# Tuning a minibinder against peptide deformylase

A proline flanked by acidic residues marked the binding site on peptide deformylase from Exiguobacterium, an enzyme that removes the formyl group from newly made proteins. A helical minibinder of 69 residues was modelled against this surface.

Target sequence: MLTMKDVIREGDDRLRLRSNEVPVPPTAEDLALLDEMETFLVNSQDPEISEKYELRGGVGIAAPQLGVNRRFFTVLLAEEEETFKLSIFNPRITSHSVEQTFLNGGEGCLSVDRVVKGNVPRHRRITLEGFDRDGNPIKLRLRGMRAIVCQHELDHLNGVLFYDRINPTNPLETYGEPI

Starting binder: MAEHAELLQKSIEFNPFLKYIILFYEKRNGIDLSRPEKFTPRHQKIVRLAVKQLVRFHPEARKAYEAMQ

Backbone model:
Amino acid sequence: MLTMKDVIREGDDRLRLRSNEVPVPPTAEDLALLDEMETFLVNSQDPEISEKYELRGGVGIAAPQLGVNRRFFTVLLAEEEETFKLSIFNPRITSHSVEQTFLNGGEGCLSVDRVVKGNVPRHRRITLEGFDRDGNPIKLRLRGMRAIVCQHELDHLNGVLFYDRINPTNPLETYGEPI
Amino acid sequence: MAEHAELLQKSIEFNPFLKYIILFYEKRNGIDLSRPEKFTPRHQKIVRLAVKQLVRFHPEARKAYEAMQ
């Protein structure tokens, strides 16, 4: 079972590596890690399990955050009407809106133990492509919070942390309408 | 219990991703944080655990929680 001890923190050079593309269909080892990552997000959002194992709540996690420089991530995002769940290998943004957005109040990350204030510019809409656990193609048009989280996780695969994108001379600069 | 529910609802000011984690708690457990007078004993347990986790990982939330005591 993954816990916060398995999560690589800022300052570790492994978080700055570009993660490698993986075979499709995924290897047994990559699928096993993906299963653990999916379970981690569920456990982190369960009040009893997360309290017991001192898990910080998260809505996304990428393999490099566990010290594994391979290109996959998973997202579990509760919304009012439904839950958005996505696990994707070799993800790419193949198109995006000119319109930007940002998460009001800034972003946070399981790999960053401090509060970092500032608005993170994101594309409001993206087309995300990749492959699922069975090796089938994924093509999704995402917007708003789903788009923000997937861009956040894709940045991890490229060695980018959310605060790299904050304007250092005007951290509270706005980018279109906030989420 | 009303103070605990209020802290959770205001937590998005500390980390906006928490909005979605808190929504997950509400949906999974059938909790309406705007109606603390309707909490069952199970709801109260879940809300206390959620506040404990919030305070553990978010210094601004811990400061707000301590001010409520």

All structures and outcomes here came from comparing computed models, and none was measured. Each step mutated the best design so far, called the reference, and was judged against it. Mutations always refer to the binder.

## Step 1: K27R/Q53R

Binder Lys27, in helix 2, hydrogen-bonded to the backbone of target Glu79 and Glu82. Binder Gln53, in helix 3, did likewise with target Ser50 and Leu55. In simulations, the K27R/Q53R variant was predicted to bind less favorably than the reference. It could not be placed reliably on the target, and this step alone could not apportion the loss.

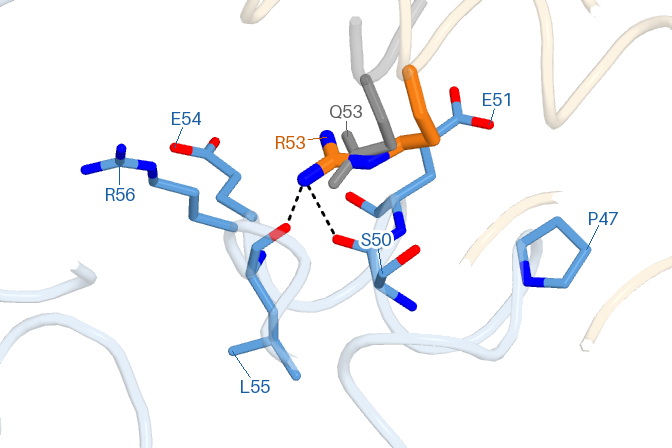
Q53R, with the old side chain in gray, the new one in orange, and target residues including Ser50, Glu51 and Leu55 in blue. Throughout, dashed lines are the polar contacts of just the one model drawn; the discussion ignores those that don't recur across predictions.

## Step 2: I21S/K27F

In binder helix 2, Ile21 lay against target Gly57 and Gly58, while binder Lys27 reached the target's glutamate-rich loop. With I21S/K27F, predicted binding ended up worse. No dependable arrangement emerged. Serine offers less nonpolar surface and a phenylalanine side chain cannot donate hydrogen bonds, so either mutation could have contributed.

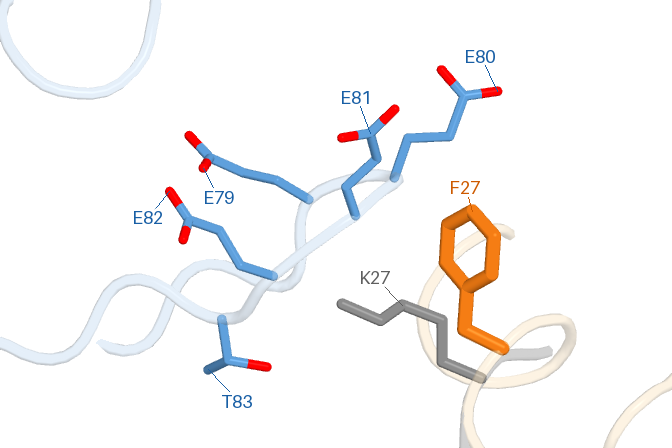
K27F beside target residues Glu79 through Thr83.

## Step 3: Q53R

Besides its backbone hydrogen bonds, binder Gln53 rested against target Ser50 and Glu51. Taken alone, Q53R greatly worsened modelled binding. The binder's placement was again uncertain. Arginine might seem suited to the nearby glutamates, but its longer side chain may not have fitted so close to the target backbone.

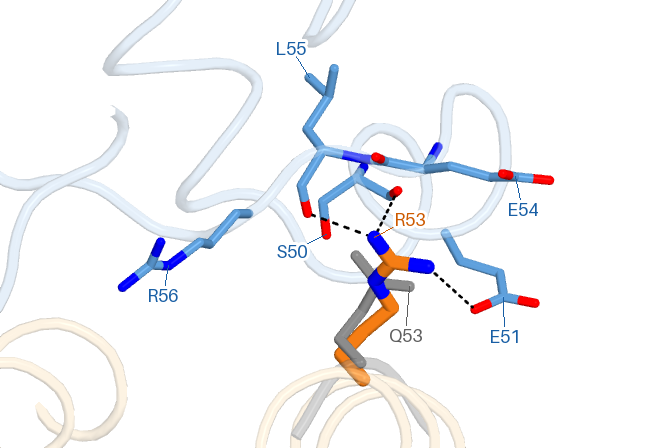
Q53R near target Ser50, Glu51, Glu54 and Leu55.

## Step 4: Q53S

This mutation shortened the same glutamine, which bridged target Ser50 and Leu55. Modelling suggested that, upon Q53S, the binder retained its affinity, and the reference stayed unchanged. Serine only grazed target Glu51 and Leu55. The glutamine's hydrogen bonds apparently brought little net benefit, perhaps because water could replace them.

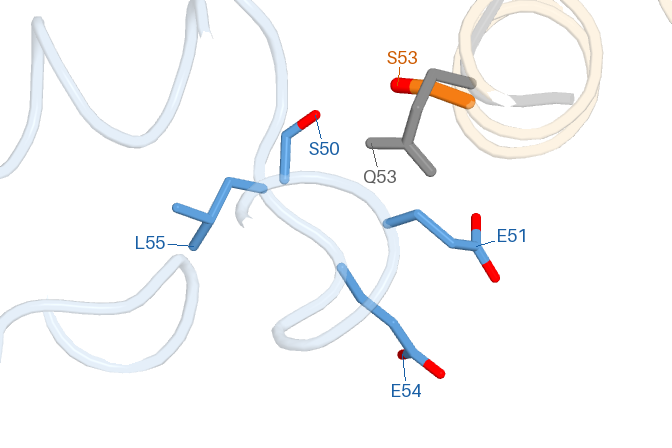
Q53S with target Ser50, Glu51, Glu54 and Leu55.

## Step 5: F57N

Binder Phe57, in helix 3, covered the target loop residues Glu54, Leu55 and Arg56. The F57N variant was predicted to be looser than the reference. Its contacts could not be established, but a small polar amide was probably a poor substitute for the ring's broad packing surface.

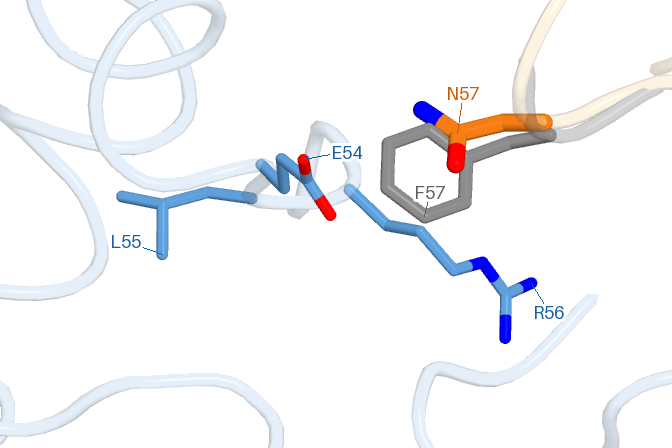
F57N beside target Glu54, Leu55 and Arg56.

## Step 6: Q53K

Lysine replaced binder Gln53, the neutral partner of the backbone at target Ser50 and Leu55. Computed affinity for Q53K showed a steep decline from the reference. As with arginine, the model found no convincing way to seat the binder. Since serine was tolerated, added length or positive charge was a likelier cause than lost hydrogen bonds.

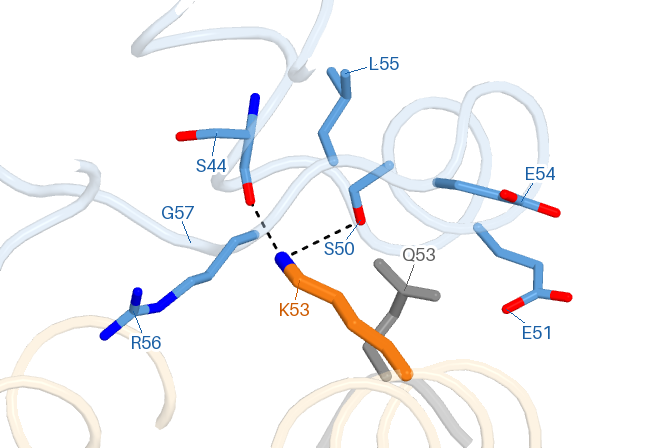
Q53K among target residues including Ser50, Glu51, Leu55 and Gly57.

## Step 7: E60D

Binder Glu60, in helix 4, formed a salt bridge with target Lys117. In the simulated complex, the E60D variant was predicted to bind about as favorably as the reference and was not kept. The shorter aspartate scarcely reached the lysine, suggesting that this bridge contributed little, as is common for ion pairs exposed to water.

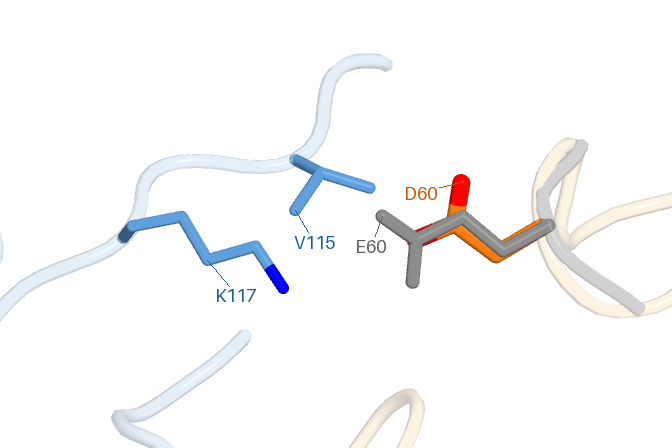
E60D near target Val115 and Lys117.

## Step 8: K52L

Binder Lys52, in helix 3, lay along target Glu51 and paired with its charge. With K52L, predicted binding ended up about as before, so the reference stood. Leucine kept the packing without the salt bridge, and binder Gln53 gained a hydrogen bond to target Ser50. The charge seemed dispensable, though the new bond may have compensated.

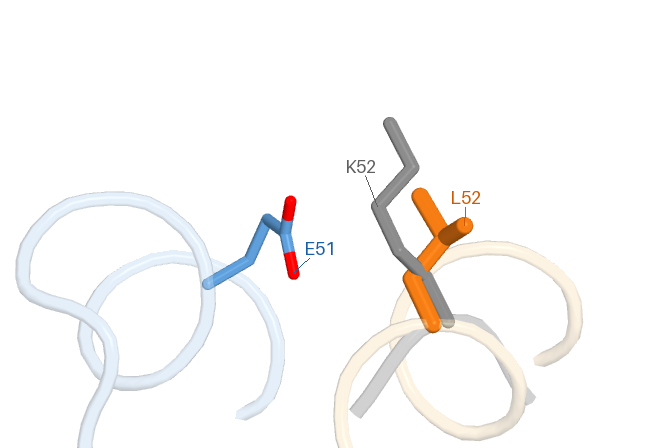
K52L next to target Glu51.

## Step 9: K27R/N29Y

Binder Lys27 held the backbone of target Glu79 and Glu82, while binder Asn29, also in helix 2, only brushed target Pro47. Together, K27R/N29Y improved modelled binding, and this variant became the reference.

Arginine kept both backbone bonds and added a hydrogen bond to target Thr83. Tyrosine settled against target Pro47, a pairing that often suits aromatic rings. Elsewhere, binder Arg56 gained a salt bridge to target Glu54, while target Asp46 lost its packing with binder Tyr25 and its bridge to binder Arg28. Neither mutation could be credited alone.

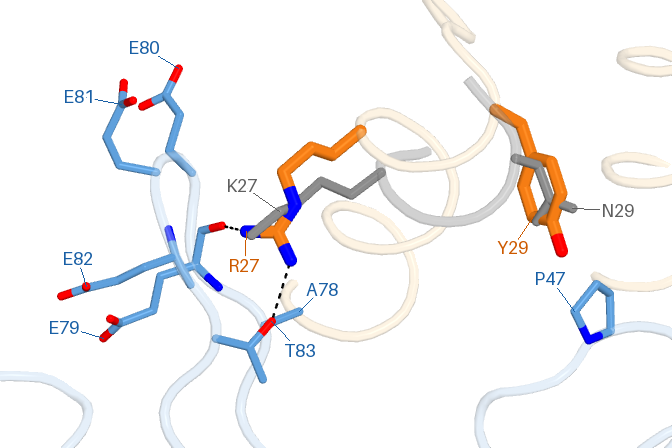
K27R/N29Y with target Pro47 and the stretch from Ala78 to Thr83.

## Step 10: Y25V

Binder Tyr25, in helix 2, leaned on target Gln45 and Pro47 and hydrogen-bonded to that glutamine's backbone. Modelling suggested that, upon Y25V, the binder gained a great deal of affinity. The mutation joined K27R/N29Y in the reference.

Valine kept only the contact with target Pro47. Binder Leu23 now met target Ala78, binder Phe24 met target Val42, and binder Pro16 shifted to target Asn104 from its neighbours. These changes along helix 2 suggested that removing a bulky ring let the whole helix sit better.

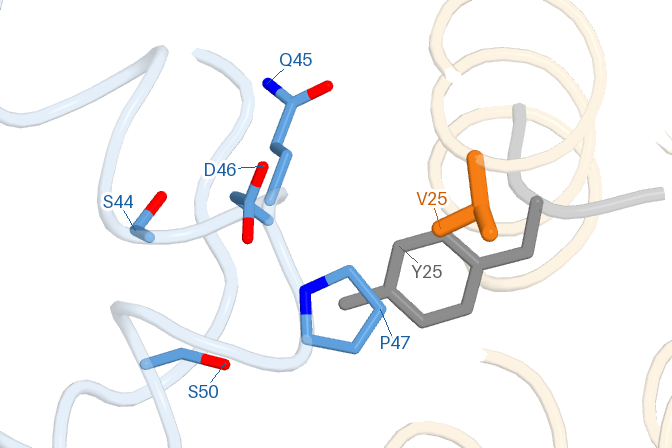
Y25V beside target residues including Gln45, Asp46 and Pro47.

## Step 11: I21Q/Q53F

Binder Ile21 now touched target Gln45 and Gly57, and binder Gln53 hydrogen-bonded to target Ser50 and Leu55. The I21Q/Q53F variant was predicted to be far looser than the reference. The new glutamine hardly reached target Gly57 and Gly58. The phenylalanine lay against target Ser50, Arg56 and Gly57 without hydrogen bonds, and binder Phe57 lost target Leu55. Lost nonpolar packing at position 21, crowding at 53, or both could have been responsible.

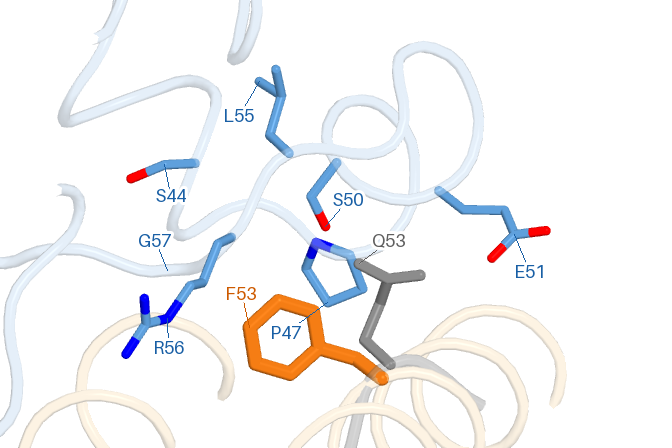
Q53F among target residues including Ser50, Leu55, Arg56 and Gly57.

## Step 12: R56W

Binder Arg56, in helix 3, rested on target Glu54. Computed affinity for R56W fell far below that of the reference. Tryptophan found no lasting partner, and binder Ile21, Lys52 and Phe57 lost packing against target Gly57, Glu51 and Leu55, respectively. A rigid, neutral ring apparently could not replace a flexible, positive side chain beside this acidic patch.

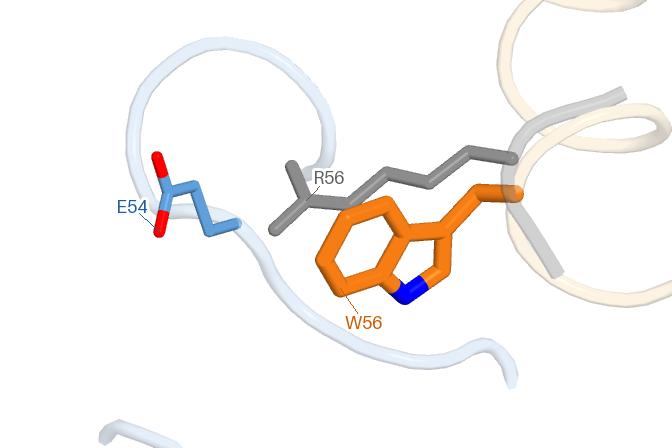
R56W near target Glu54.

## Step 13: Y20F

Binder Tyr20, in helix 2, sat against target Leu77 and Met145. From simulations, the Y20F variant was expected to bind about as favorably as the reference, which was retained. Phenylalanine kept both contacts and also touched target Glu79, so the hydroxyl seemed unnecessary on this largely nonpolar patch.

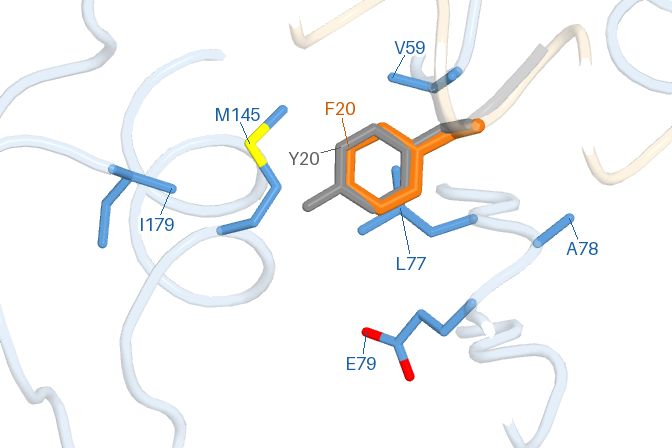
Y20F with target residues including Leu77, Glu79 and Met145.

## Step 14: R27V

In the reference, binder Arg27 hydrogen-bonded to target Thr83 and to the backbone of target Glu79 and Glu80. With R27V, predicted binding ended up far worse. The model gave no trustworthy geometry for the complex. Valine has neither the reach nor the donor groups of arginine or lysine, so it probably left the acidic loop unanchored.

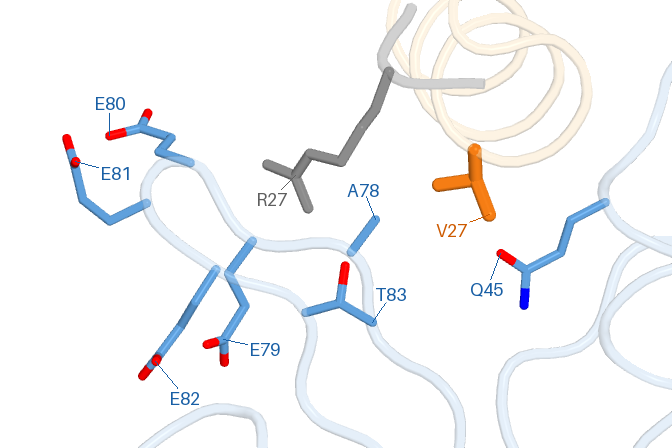
R27V, with the variant laid onto the earlier design's pose, near target residues including Glu79, Glu80 and Thr83.

## Step 15: Y20V

Valine replaced binder Tyr20, whose ring touched target Leu77 and Met145. Y20V left modelled binding essentially alone and was not carried forward. Valine contacted target Val59 and Leu77, while binder Pro16 gained target Leu103 and binder Ile21 lost target Gly57. The patch apparently did not require an aromatic ring.

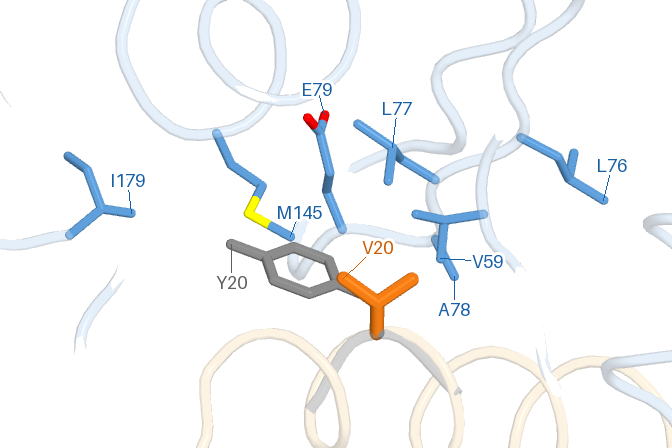
Y20V near target residues including Val59, Leu77 and Met145.

## Step 16: R56G

This mutation removed the side chain of binder Arg56, which lay against target Glu54. Modelling suggested that, upon R56G, the binder lost much of its affinity. Glycine made no stable contact. Binder Phe57 lost target Leu55 and binder Phe24 lost target Asp46, although binder Phe17 gained target Leu103 and Met145. Glycine can destabilize a helix, but since tryptophan also fared badly, losing the arginine itself was the simpler explanation.

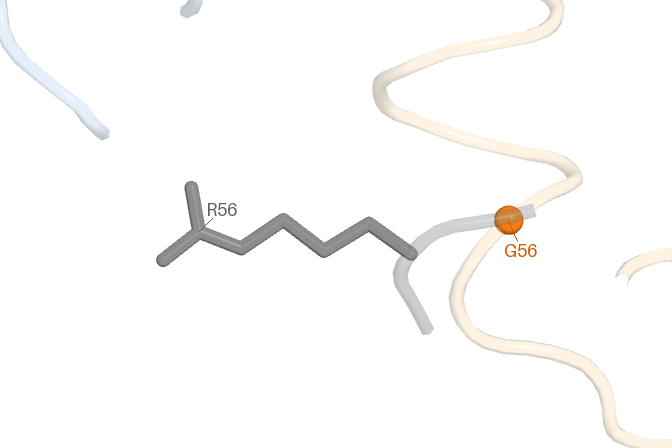
R56G, with the old binder laid onto the new pose and no target residue close enough to be drawn.

## Step 17: R27K/A61V

Binder Arg27 bonded to target Glu79, Glu80 and Thr83, whereas binder Ala61, in helix 4, had no consistent contact with the target. The R27K/A61V variant was predicted to be tighter than the reference and replaced it. The restored lysine kept the backbone bonds to both glutamates but lost the bond to the threonine, and valine remained without a steady partner. These contacts did not explain the gain, and neither mutation was tested alone.

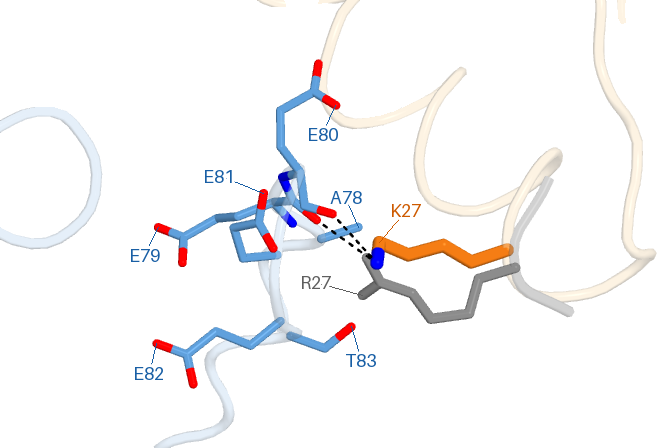
R27K beside target residues Ala78 through Thr83.

## Step 18: Y20G

Binder Tyr20 still lay against target Leu77 and Met145, and Y20G removed its side chain entirely. Computed affinity showed no real departure from the reference, which was kept. Glycine only skimmed target Gln45, Leu77 and Ala78. Binder Pro16 exchanged target Asn104 for Leu103, Met145 and Ile179, which may have made up for the missing ring.

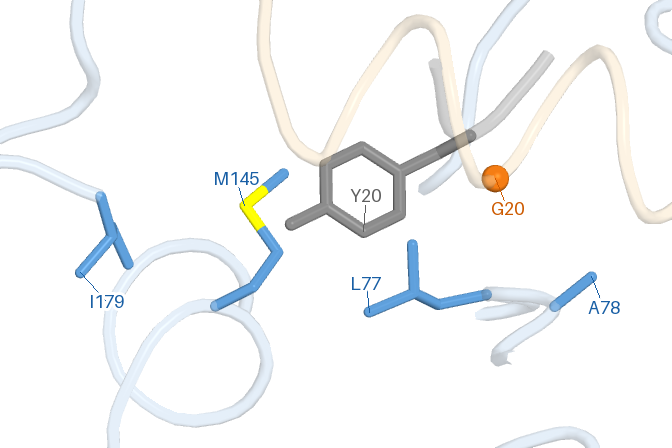
Y20G with target Leu77, Ala78, Met145 and Ile179.

## The final design

The best design was the variant from step 17, which ranked far above the start in predicted binding. It carried Y25V/N29Y/A61V, with position 27 back at its original lysine. In its confidently modelled interface, binder Val25 touched target Pro47, binder Tyr29 now hydrogen-bonded to target Asp46 and Glu48, and binder Arg28 again formed a salt bridge with target Asp46.

Final binder: MAEHAELLQKSIEFNPFLKYIILFVEKRYGIDLSRPEKFTPRHQKIVRLAVKQLVRFHPEVRKAYEAMQ

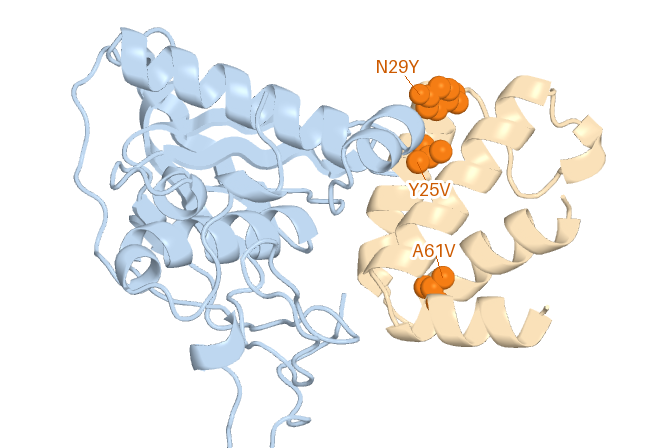
The whole final complex, with the target in pale blue, the binder in pale orange, and side chains that differ from the start as orange spheres.

## What this target wants from a binder

The predictions favored an interface carried by binder helices 2 and 3, with long, positive side chains at two positions: lysine or arginine at 27, reaching the backbone around target Glu79, and arginine at 56, beside target Glu54. They also favored phenylalanine over asparagine at binder position 57, against target Leu55 and Arg56.

Near target Pro47, compact valine was strongly preferred to tyrosine at binder position 25, the only predicted gain traced to a single mutation. Binder Tyr29 and Val61 each arrived in a favorable pair, and binder Ile21 was replaced only in unfavorable pairs, so the case for each was less certain. Binder position 20 accepted residues as small as glycine, while 52 tolerated leucine and 60 tolerated aspartate.

At binder position 53, the predictions favored a modest, neutral polar side chain, either glutamine or serine. They argued against lysine or arginine there despite the acidic surroundings, and possibly against a large ring. They likewise disfavored nonpolar replacements at 27 and giving up the arginine at 56.